The target is 4-oxalocrotonate tautomerase from Paraburkholderia phenazinium: MPGISVNLSGTPNAALSRTVARELTSLTCTLLDKKPVNTTVAVQYIALEDWFINEQSLAELGKNSFRLTVSITEGTNTKFQIAAYHKAAFELLSKLLDEVHPHSNVHVVECSAAGYGYEGVTQEYRHQHAS

The starting binder is a nanobody: QVQLVESGGGLAKPGGSLRLSCVATGTSIRLSTLGWYRQAPGKDRELVAEIRPVGRTKYADSVKGRFTISRDDAKNAVYLQMSDLKSEDTAVYYCNIDAGELVGGGFITENYWGQGTRVTVSS

Predicted complex (target, then binder):
């Protein structure tokens, strides 16, 4: 971990996806003390016509938007680090997109070691059987 | 310390071409929105062209089809290729860098301006 999932408004753009993946990895590792080798990024696009704010589509509003979700292990980051991450992530994505709507948002989700895992095994189980 | 070095201005005849360059030091332009602005005598400074990190270019209506903005992130430079120059293009041209940079304590944004380079279009 971290696991990063980002929804971007618009049509798929390989160059933007590559840039977003690179920059979010760098940002997350720098501000949250994570390792690049443990960091994954998934980028998805939602058409402007299918993304609504107060019942109006982004196409009607003439805006873009993003939703960033970052999953991290509970207890590994301070509130100060998380607050700095929220600000920096919003500013980074706002530089990469045109006409960003203020509703664009960032969610940092803290997961317990019992709540996530790899290869079908929880991280809590791995910690209990490490040695 | 951030420095912007503009070059490529000068005298041109109507219908001619010039290429403006702006090279930045002390900051990376990789995550920056880059722009060229101009100010003619007695007029307000106006946007000529803008280019985003991974995104669209934007042009003033008066220069569309004649001017092209481009960037070279490896050289930390932004360019304005001006073609089919008109007397109305006479102005001081300013490079603008709306910088974004990741540092150890967060993501910093700052706005930098060049000193300006004069373009004169006359017969």
């Amino acid at each position: 971990m971290p696991g990063i999932s980002v929804n971007l408004s618009g049509t798929p753009n390989a160059a933007l996806s590559r840039t977003v993946a690179r920059e979010l990895t760098s940002l997350t590792c720098t501000l949250l003390d994570k390792k690049p080798v443990n960091t994954t990024v998934a980028v998805q696009y939602i058409a402007l016509e299918d993304w609504f704010i107060n019942e109006q589509s982004l196409a009607e509003l003439g805006k873009n938007s993003f939703r960033l979700t970052v999953s991290i292990t509970e207890g590994t980051n301070t509130k100060f680090q998380i607050a700095a991450y929220h600000k920096a992530a919003f500013e980074l994505l706002s530089k990469l997109l045109d006409e960003v709507h203020p509703h664009s948002n960032v969610h940092v989700v803290e997961c317990s070691a019992a709540g996530y895992g790899y290869e079908g095994v929880t991280q809590e189980y791995r910690h209990q059987h490490a040695s | 310390q951030v420095q912007l070095v503009e070059s490529g201005g000068g005298l041109a005849k109507p219908g001619g071409s010039l290429r403006l360059s702006c090279v930045a030091t002390g900051t990376s332009i990789r995550l920056s929105t880059l722009g060229w602005y101009r100010q003619a005598p007695g007029k307000d400074r106006e946007l000529v062209a803008e280019i985003r990190p991974v995104g669209r270019t934007k042009y003033a209506d008066s220069v569309k089809g004649r001017f092209t903005i481009s960037r070279d992130d490896a050289k930390n430079a932004v360019y304005l290729q001006m073609s089919d120059l008109k007397s109305e293009d006479t102005a001081v041209y300013y490079c603008n860098i709306d910088a974004g940079e990741l540092v150890g304590g967060g993501f910093i944004t700052e706005n930098y301006w060049g000193q300006g380079t004069r373009v004169t279009v006359s017969s």

The site on the target comprises two helical stretches, Ala15 to Leu31 and Ala84 to Leu96, and the loop residues Leu97 and Asp98. It mixes leucines and alanines with charged side chains, including Glu23, Lys95 and Asp98. All three of the binder's recognition loops, CDR1, CDR2 and CDR3, reach it. Numbering is sequential along each chain.

Every structure and outcome here is a computed prediction, not an experimental measurement. Each step alters the baseline, the best design so far, and is compared with it.

## Step 1: Binder positions 30 and 52

The replacements are Arg30→Phe in CDR1 and Arg52→Ser in CDR2. Arg30 forms a salt bridge with target Glu23, close to the like-charged target Arg22. Arg52 pairs with target Asp98 and hydrogen-bonds to the target backbone at Ser94, Lys95 and Leu97. The change is predicted to be very harmful, and no reliable pose emerges. Losing both salt bridges is a plausible cause, though their shares cannot be separated.

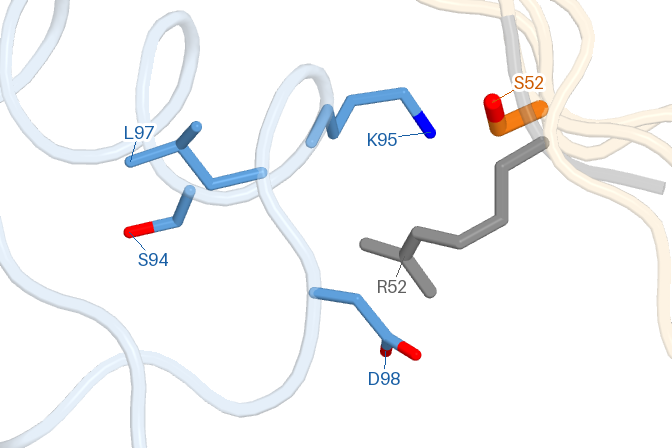
Binder Arg52→Ser, with the old side chain gray, the new one orange, and target Ser94, Lys95, Leu97 and Asp98 blue. These views use one predicted model apiece and draw its polar contacts as dashes; the text goes by what most predictions agree on, which may be fewer bonds.

## Step 2: Binder position 100

Gly100→Pro alters a CDR3 residue that only grazes target Lys95. The calculation strongly disfavors it and cannot place the binder with confidence. Proline restricts the backbone and lacks an amide hydrogen, so it may disturb the loop's shape.

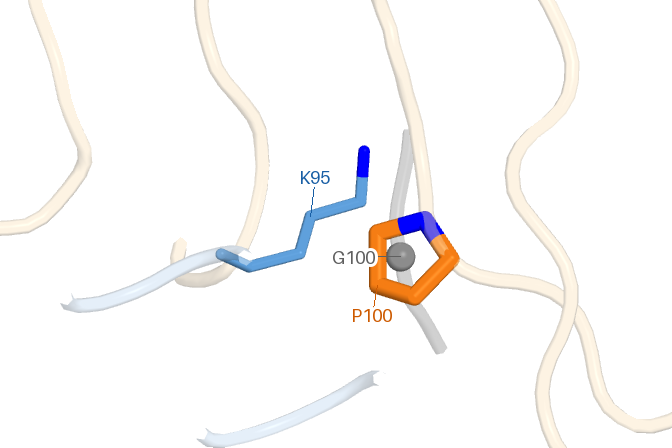
Binder Gly100→Pro near target Lys95, overlaid on the baseline pose.

## Step 3: Binder positions 52, 102 and 109

Arg52→Leu accompanies Leu102→Trp and Thr109→Arg in CDR3. Arg52 holds the target's Ser94–Asp98 segment, Leu102 rests against target Ser26, Leu27, Thr30 and Leu31, and Thr109 brushes target Glu91 and Lys95. The set is predicted to be harmful, leaving the pose uncertain. Leucine cannot supply arginine's polar bonds, and tryptophan may crowd the helix.

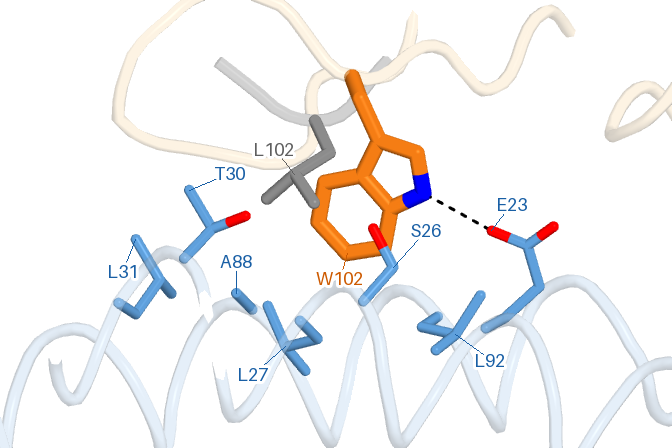
Binder Leu102→Trp among target Glu23, Ser26, Leu27, Thr30, Leu31, Ala88 and Leu92.

## Step 4: Binder positions 103 and 104

Val103→Thr and Gly104→Val change CDR3 residues in faint contact with target Thr30 and Leu31. The pair is predicted to be harmless but brings no gain, so the baseline stays. Contact remains just as faint, suggesting that these positions lie at the rim of the interface.

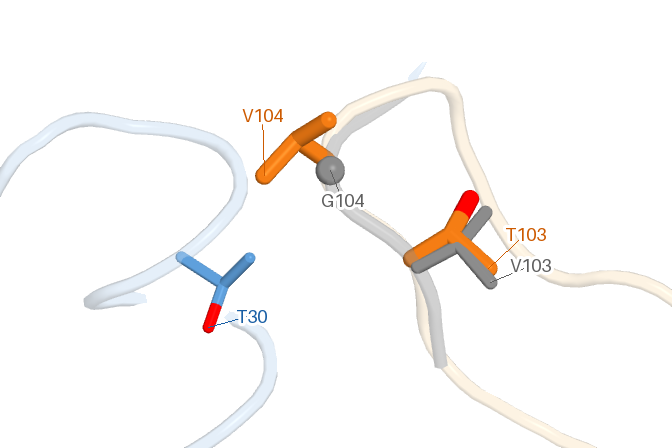
Binder Val103→Thr and Gly104→Val beside target Thr30.

## Step 5: Binder position 56

Arg56→Ser replaces a CDR2 residue that forms a salt bridge with target Asp98. The calculation neither favors nor disfavors it, and it is not kept. Ser56 makes no steady contact, but binder Lys58 now pairs with the aspartate, probably making up for the lost bridge.

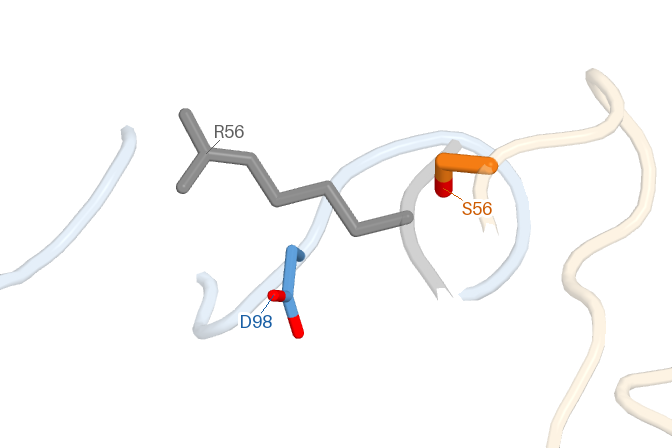
Binder Arg56→Ser near target Asp98.

## Step 6: Binder positions 30, 56 and 98

This step combines Arg30→Lys, Arg56→Asp and, in CDR3, Asp98→Lys. The arginines pair with target Glu23 and Asp98, respectively, while the binder's own Asp98 holds target Lys95 through a salt bridge and a backbone hydrogen bond. Together they are predicted to be very harmful, with no dependable pose. The two charge reversals would each set like charges face to face, a likely source of trouble.

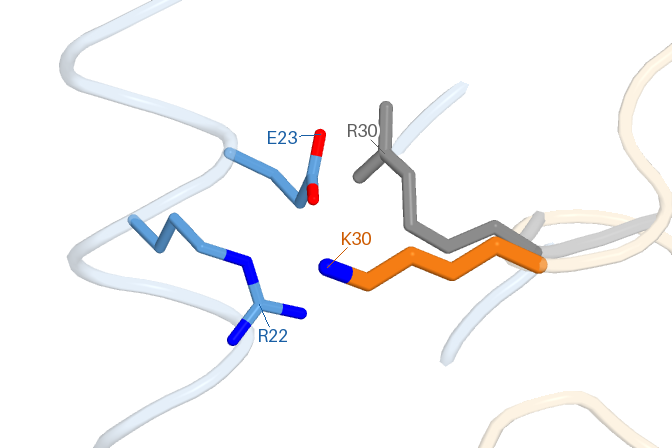
Binder Arg30→Lys near target Arg22 and Glu23, overlaid on the baseline pose.

## Step 7: Binder positions 52, 102 and 106

Arg52→Lys comes with Leu102→Ile and Gly106→Tyr. Arg52 bonds to target Asp98 and the nearby backbone, Leu102 lies on the target's Ser26–Leu31 stretch, and Gly106 in CDR3 skims target Leu31 and Ala88. The trio is strongly disfavored by the calculation, and the pose becomes unreliable. Lysine preserves the charge, so altered branching at 102 or added bulk at 106 may be responsible, but neither is isolated.

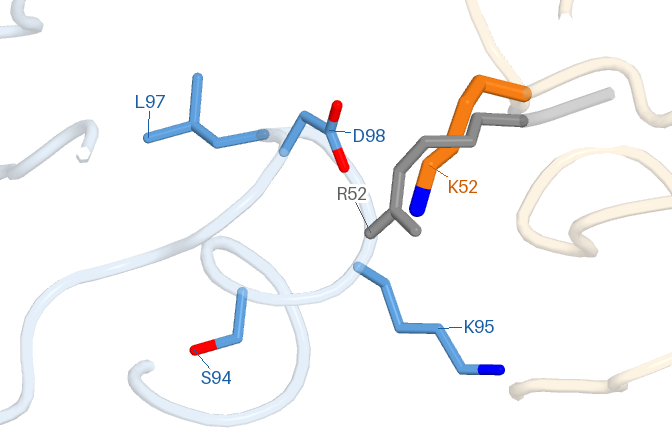
Binder Arg52→Lys beside target Ser94, Lys95, Leu97 and Asp98.

## Step 8: Binder positions 31, 52 and 102

Here Leu31→Ser in CDR1 joins Arg52→Lys and Leu102→Thr. Binder Leu31 sits against target Glu23 and Leu92, Arg52 engages the target's Ser94–Asp98 segment, and Leu102 covers target Leu27 and its neighbors. The result is predicted to be very harmful, and the binder finds no convincing placement. Exchanging two leucines for small polar residues probably sacrifices hydrophobic packing.

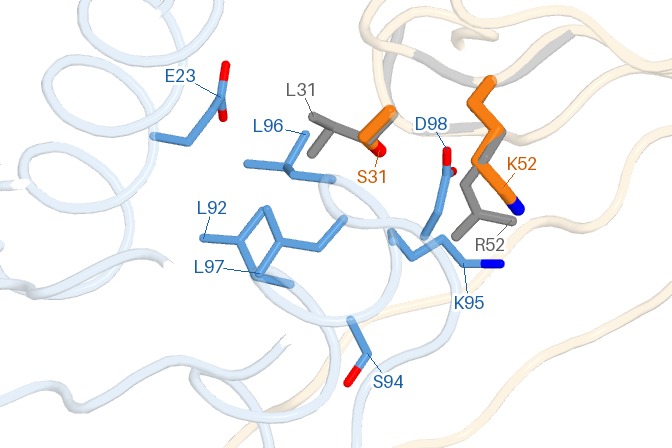
Binder Arg52→Lys and Leu31→Ser overlaid on the baseline pose, with target Glu23, Leu92 and Ser94 through Asp98.

## Step 9: Binder positions 30 and 98

Arg30→Asn and Asp98→Ala replace the binder's salt-bridge partners for target Glu23 and Lys95. The calculation strongly disfavors the pair and yields no trustworthy pose. No charge is reversed this time, which suggests that simply losing one or both bridges is costly.

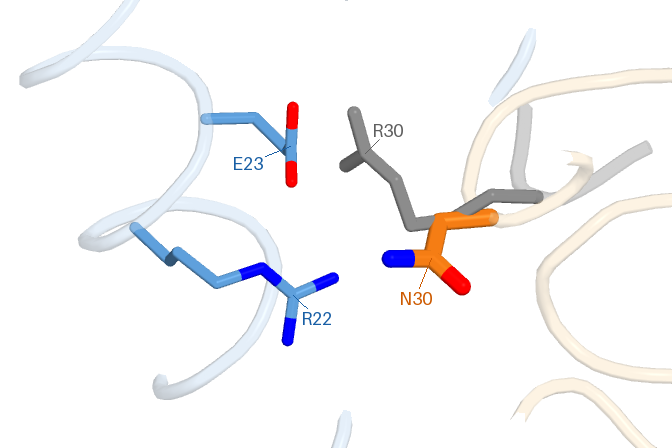
Binder Arg30→Asn near target Arg22 and Glu23.

## Step 10: Binder positions 52, 54 and 102

The replacements are Arg52→Ser, Val54→Ile and Leu102→Tyr. Arg52 pairs with target Asp98, Val54 in CDR2 nestles against target Ala15, Leu16 and Thr19, and Leu102 meets the target's Ser26–Leu31 stretch. This combination is predicted to be very harmful, with the pose unresolved. It removes a charge and enlarges two packed side chains, and any of these could contribute.

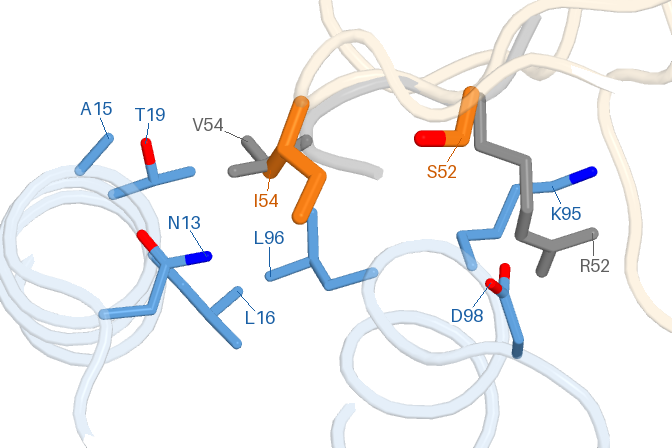
Binder Val54→Ile and Arg52→Ser overlaid on the baseline pose, with target Asn13, Ala15, Leu16, Thr19, Lys95, Leu96 and Asp98.

## Step 11: Binder position 109

Thr109→Leu changes a residue that only brushes target Glu91 and Lys95. It is disfavored by the calculation, and confidence in the pose is lost. Such light contacts do not explain the result; threonine may help support the shape of CDR3.

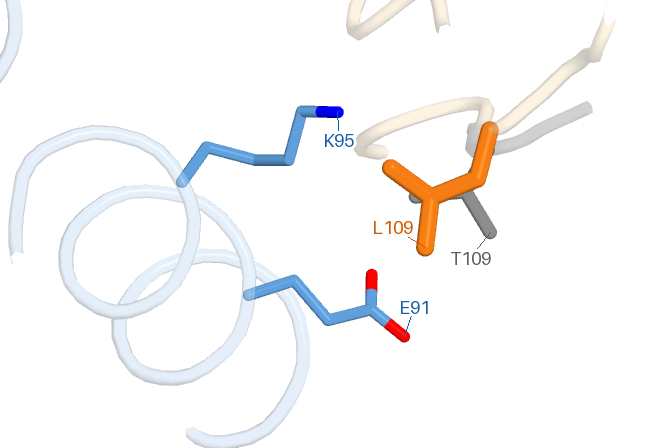
Binder Thr109→Leu near target Glu91 and Lys95.

## Step 12: Binder position 100

Gly100→Leu adds a side chain where glycine scarcely reaches target Lys95. It is predicted to be helpful and becomes the baseline. Leu100 now lies against that lysine, while binder Phe107, already on target Ala88, Glu91, Leu92 and Lys95, gains contact with target Leu27. Binder Leu102 loses contact with target Ser26. Lysine's long hydrocarbon stem offers a nonpolar surface, and covering it probably accounts for the gain.

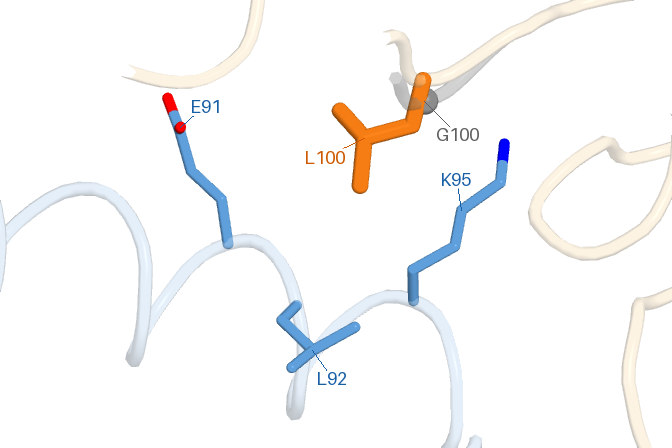
Binder Gly100→Leu with target Glu91, Leu92 and Lys95.

## Step 13: Binder positions 53, 54 and 100

Pro53→Leu, Val54→Ile and Leu100→Ser are made together. Pro53 in CDR2 rests on target Lys95 and Leu96, Val54 on target Ala15, Leu16 and Thr19, and Leu100 on target Lys95. The calculation strongly disfavors them, giving no credible pose. Serine would give up leucine's packing, while the larger CDR2 residues may spoil a close fit.

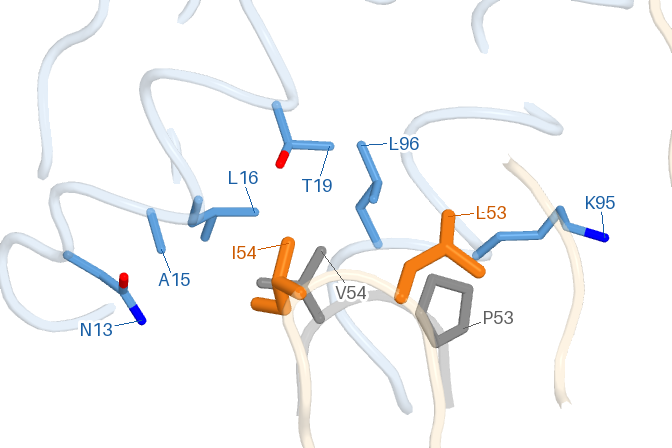
Binder Val54→Ile and Pro53→Leu with target Asn13, Ala15, Leu16, Thr19, Lys95 and Leu96.

## Step 14: Binder positions 52 and 100

Arg52→Lys is paired with Leu100→Ala. In this baseline, Arg52 lies against target Asp98 and forms a salt bridge with it, and Leu100 covers target Lys95. The pair is predicted to be very harmful, and the binder's placement is uncertain. Shortening Leu100 probably costs packing, but the starting design holds its pose with glycine there, so that loss is unlikely to be the whole explanation.

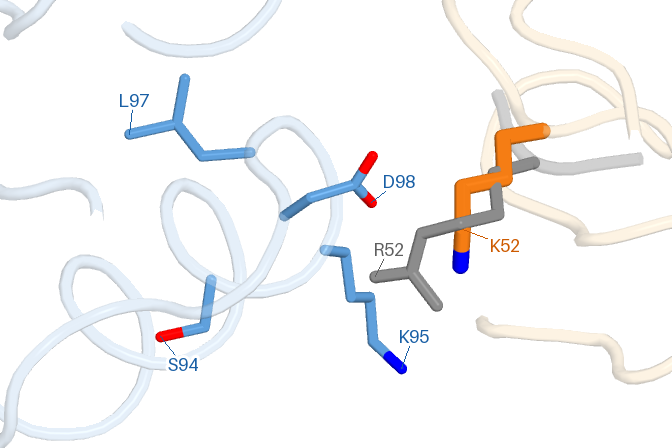
Binder Arg52→Lys near target Ser94, Lys95, Leu97 and Asp98.

## Step 15: Binder positions 52, 56 and 101

This step makes Arg52→Lys, Arg56→Ser and, in CDR3, Glu101→Arg. Both arginines pair with target Asp98, whereas Glu101 has no steady target contact. The set is favored by the calculation and is carried forward.

Lys52 hydrogen-bonds to the target backbone at Ser94, Lys95 and Leu97 and rests against Leu97. Ser56 hydrogen-bonds to target Asp98, and Arg101 makes no lasting contact. Backbone carbonyls at the end of a helix suit a positive group, which may explain lysine's fit. No single replacement can take the credit, but lysine at 52 is evidently acceptable in this company.

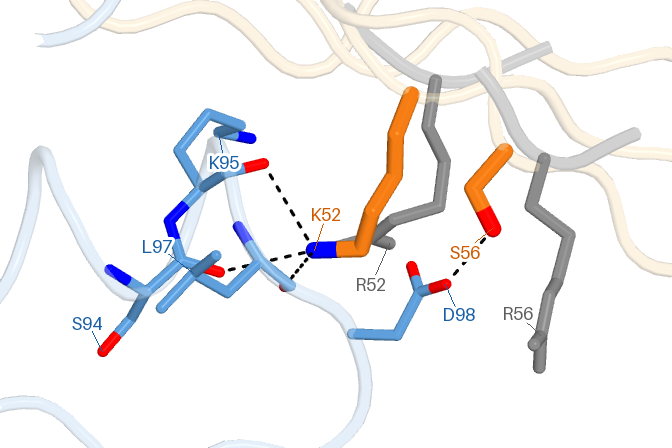
Binder Arg52→Lys and Arg56→Ser with target Ser94, Lys95, Leu97 and Asp98.

## Step 16: Binder positions 31, 33 and 103

Leu31→Met and Thr33→Ile in CDR1 accompany Val103→Ala. Binder Leu31 lies on target Glu23 and Leu92, Thr33 grazes target Lys95, and Val103 skims target Thr30 and Leu31. The change is predicted to be very harmful, and no reliable pose remains. Methionine may fit less snugly than leucine, and isoleucine removes a hydroxyl near a charged group, but the cause is not isolated.

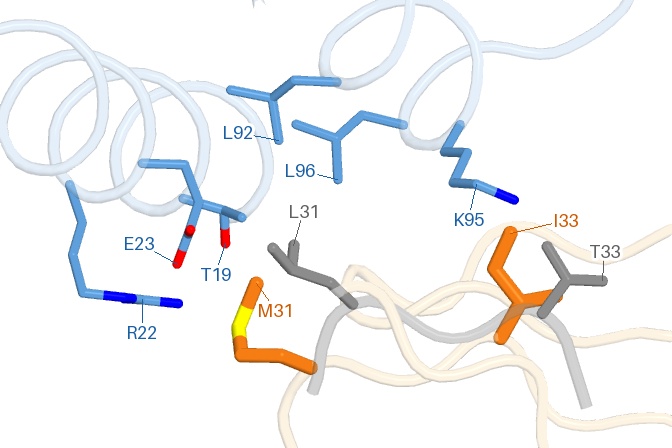
Binder Leu31→Met and Thr33→Ile with target Thr19, Arg22, Glu23, Leu92, Lys95 and Leu96.

## Step 17: Binder positions 52 and 106

Lys52→Tyr and Gly106→Ile replace a residue bonded to the target backbone at Ser94, Lys95 and Leu97 and one that just reaches target Leu31. The calculation strongly disfavors this pair and leaves the pose in doubt. Tyrosine lacks the positive charge that seems to suit the helix end, and isoleucine may hinder a turn that glycine allows.

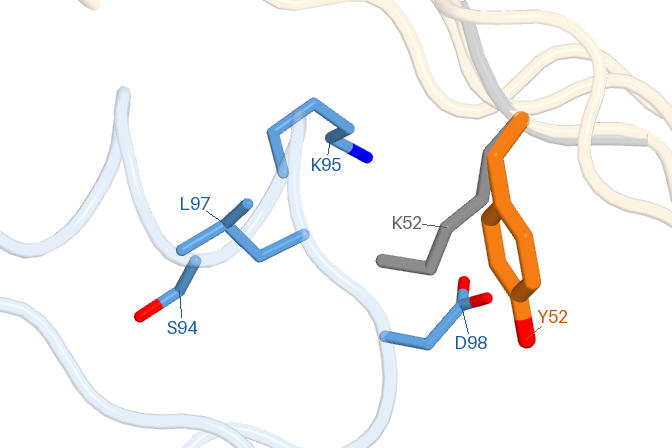
Binder Lys52→Tyr overlaid on the baseline pose, near target Ser94, Lys95, Leu97 and Asp98.

## Step 18: Binder positions 29 and 104

Ile29→Phe changes a CDR1 residue with no steady target contact, and Gly104→Glu one that lightly touches target Thr30 and Leu31. The pair is predicted to be very helpful and becomes the baseline. Neither new side chain makes steady contact with the target, although binder Thr33 gains a hydrogen bond to target Lys95. The contacts explain little of so large a gain; an indirect effect on loop shape is possible.

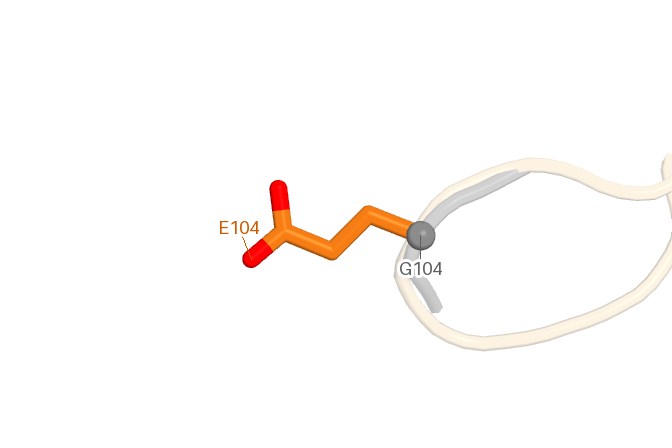
Binder Gly104→Glu, with no target residue near enough to be drawn.

## What the target asks of a binder

The best design overall comes from step 18: QVQLVESGGGLAKPGGSLRLSCVATGTSFRLSTLGWYRQAPGKDRELVAEIKPVGSTKYADSVKGRFTISRDDAKNAVYLQMSDLKSEDTAVYYCNIDALRLVEGGFITENYWGQGTRVTVSS

It carries Ile29→Phe, Arg52→Lys, Arg56→Ser, Gly100→Leu, Glu101→Arg and Gly104→Glu. The calculation strongly favors it over the start and models its interface with confidence.

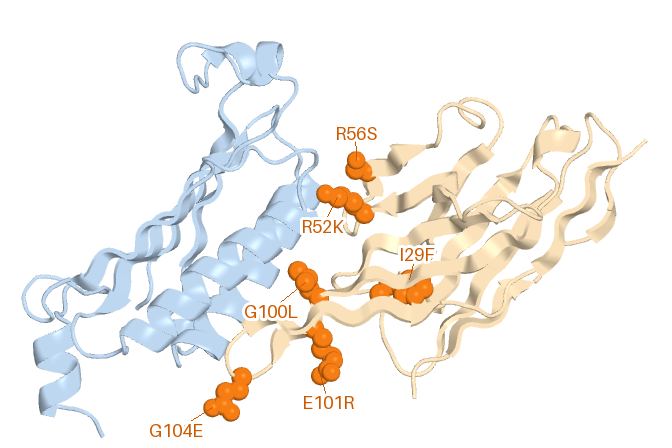
The final complex, with the target pale blue, the binder pale orange, and side chains that differ from the start as orange spheres.

The predictions favor surrounding target Lys95 with complementary chemistry: binder Asp98 for its charge, Thr33 for a hydrogen bond, and Pro53 and Leu100 for packing. They also favor a positive side chain at binder position 52, which in the final model reaches target Asp98 and the backbone of Ser94 and Leu97. Position 56 accepts arginine or serine, and binder Arg30 supplies the partner for target Glu23.

On the helices, the favored designs keep nonpolar side chains: binder Leu31 against target Leu92, Val54 against target Ala15, Leu16 and Thr19, Leu102 against target Leu27, Thr30 and Leu31, and Phe107 against target Leu27, Ala88 and Leu92. Binder Phe29, Arg101 and Glu104 belong to favored combinations, though their individual roles are unknown.

The clearest things to avoid are proline at binder position 100 and leucine at 109, each disfavored alone. On the weaker evidence of combined replacements, the predictions also argue against removing the charges at binder positions 30, 52 and 98, reshaping the packed residues at 31, 53, 54 and 102, or adding bulk at 106.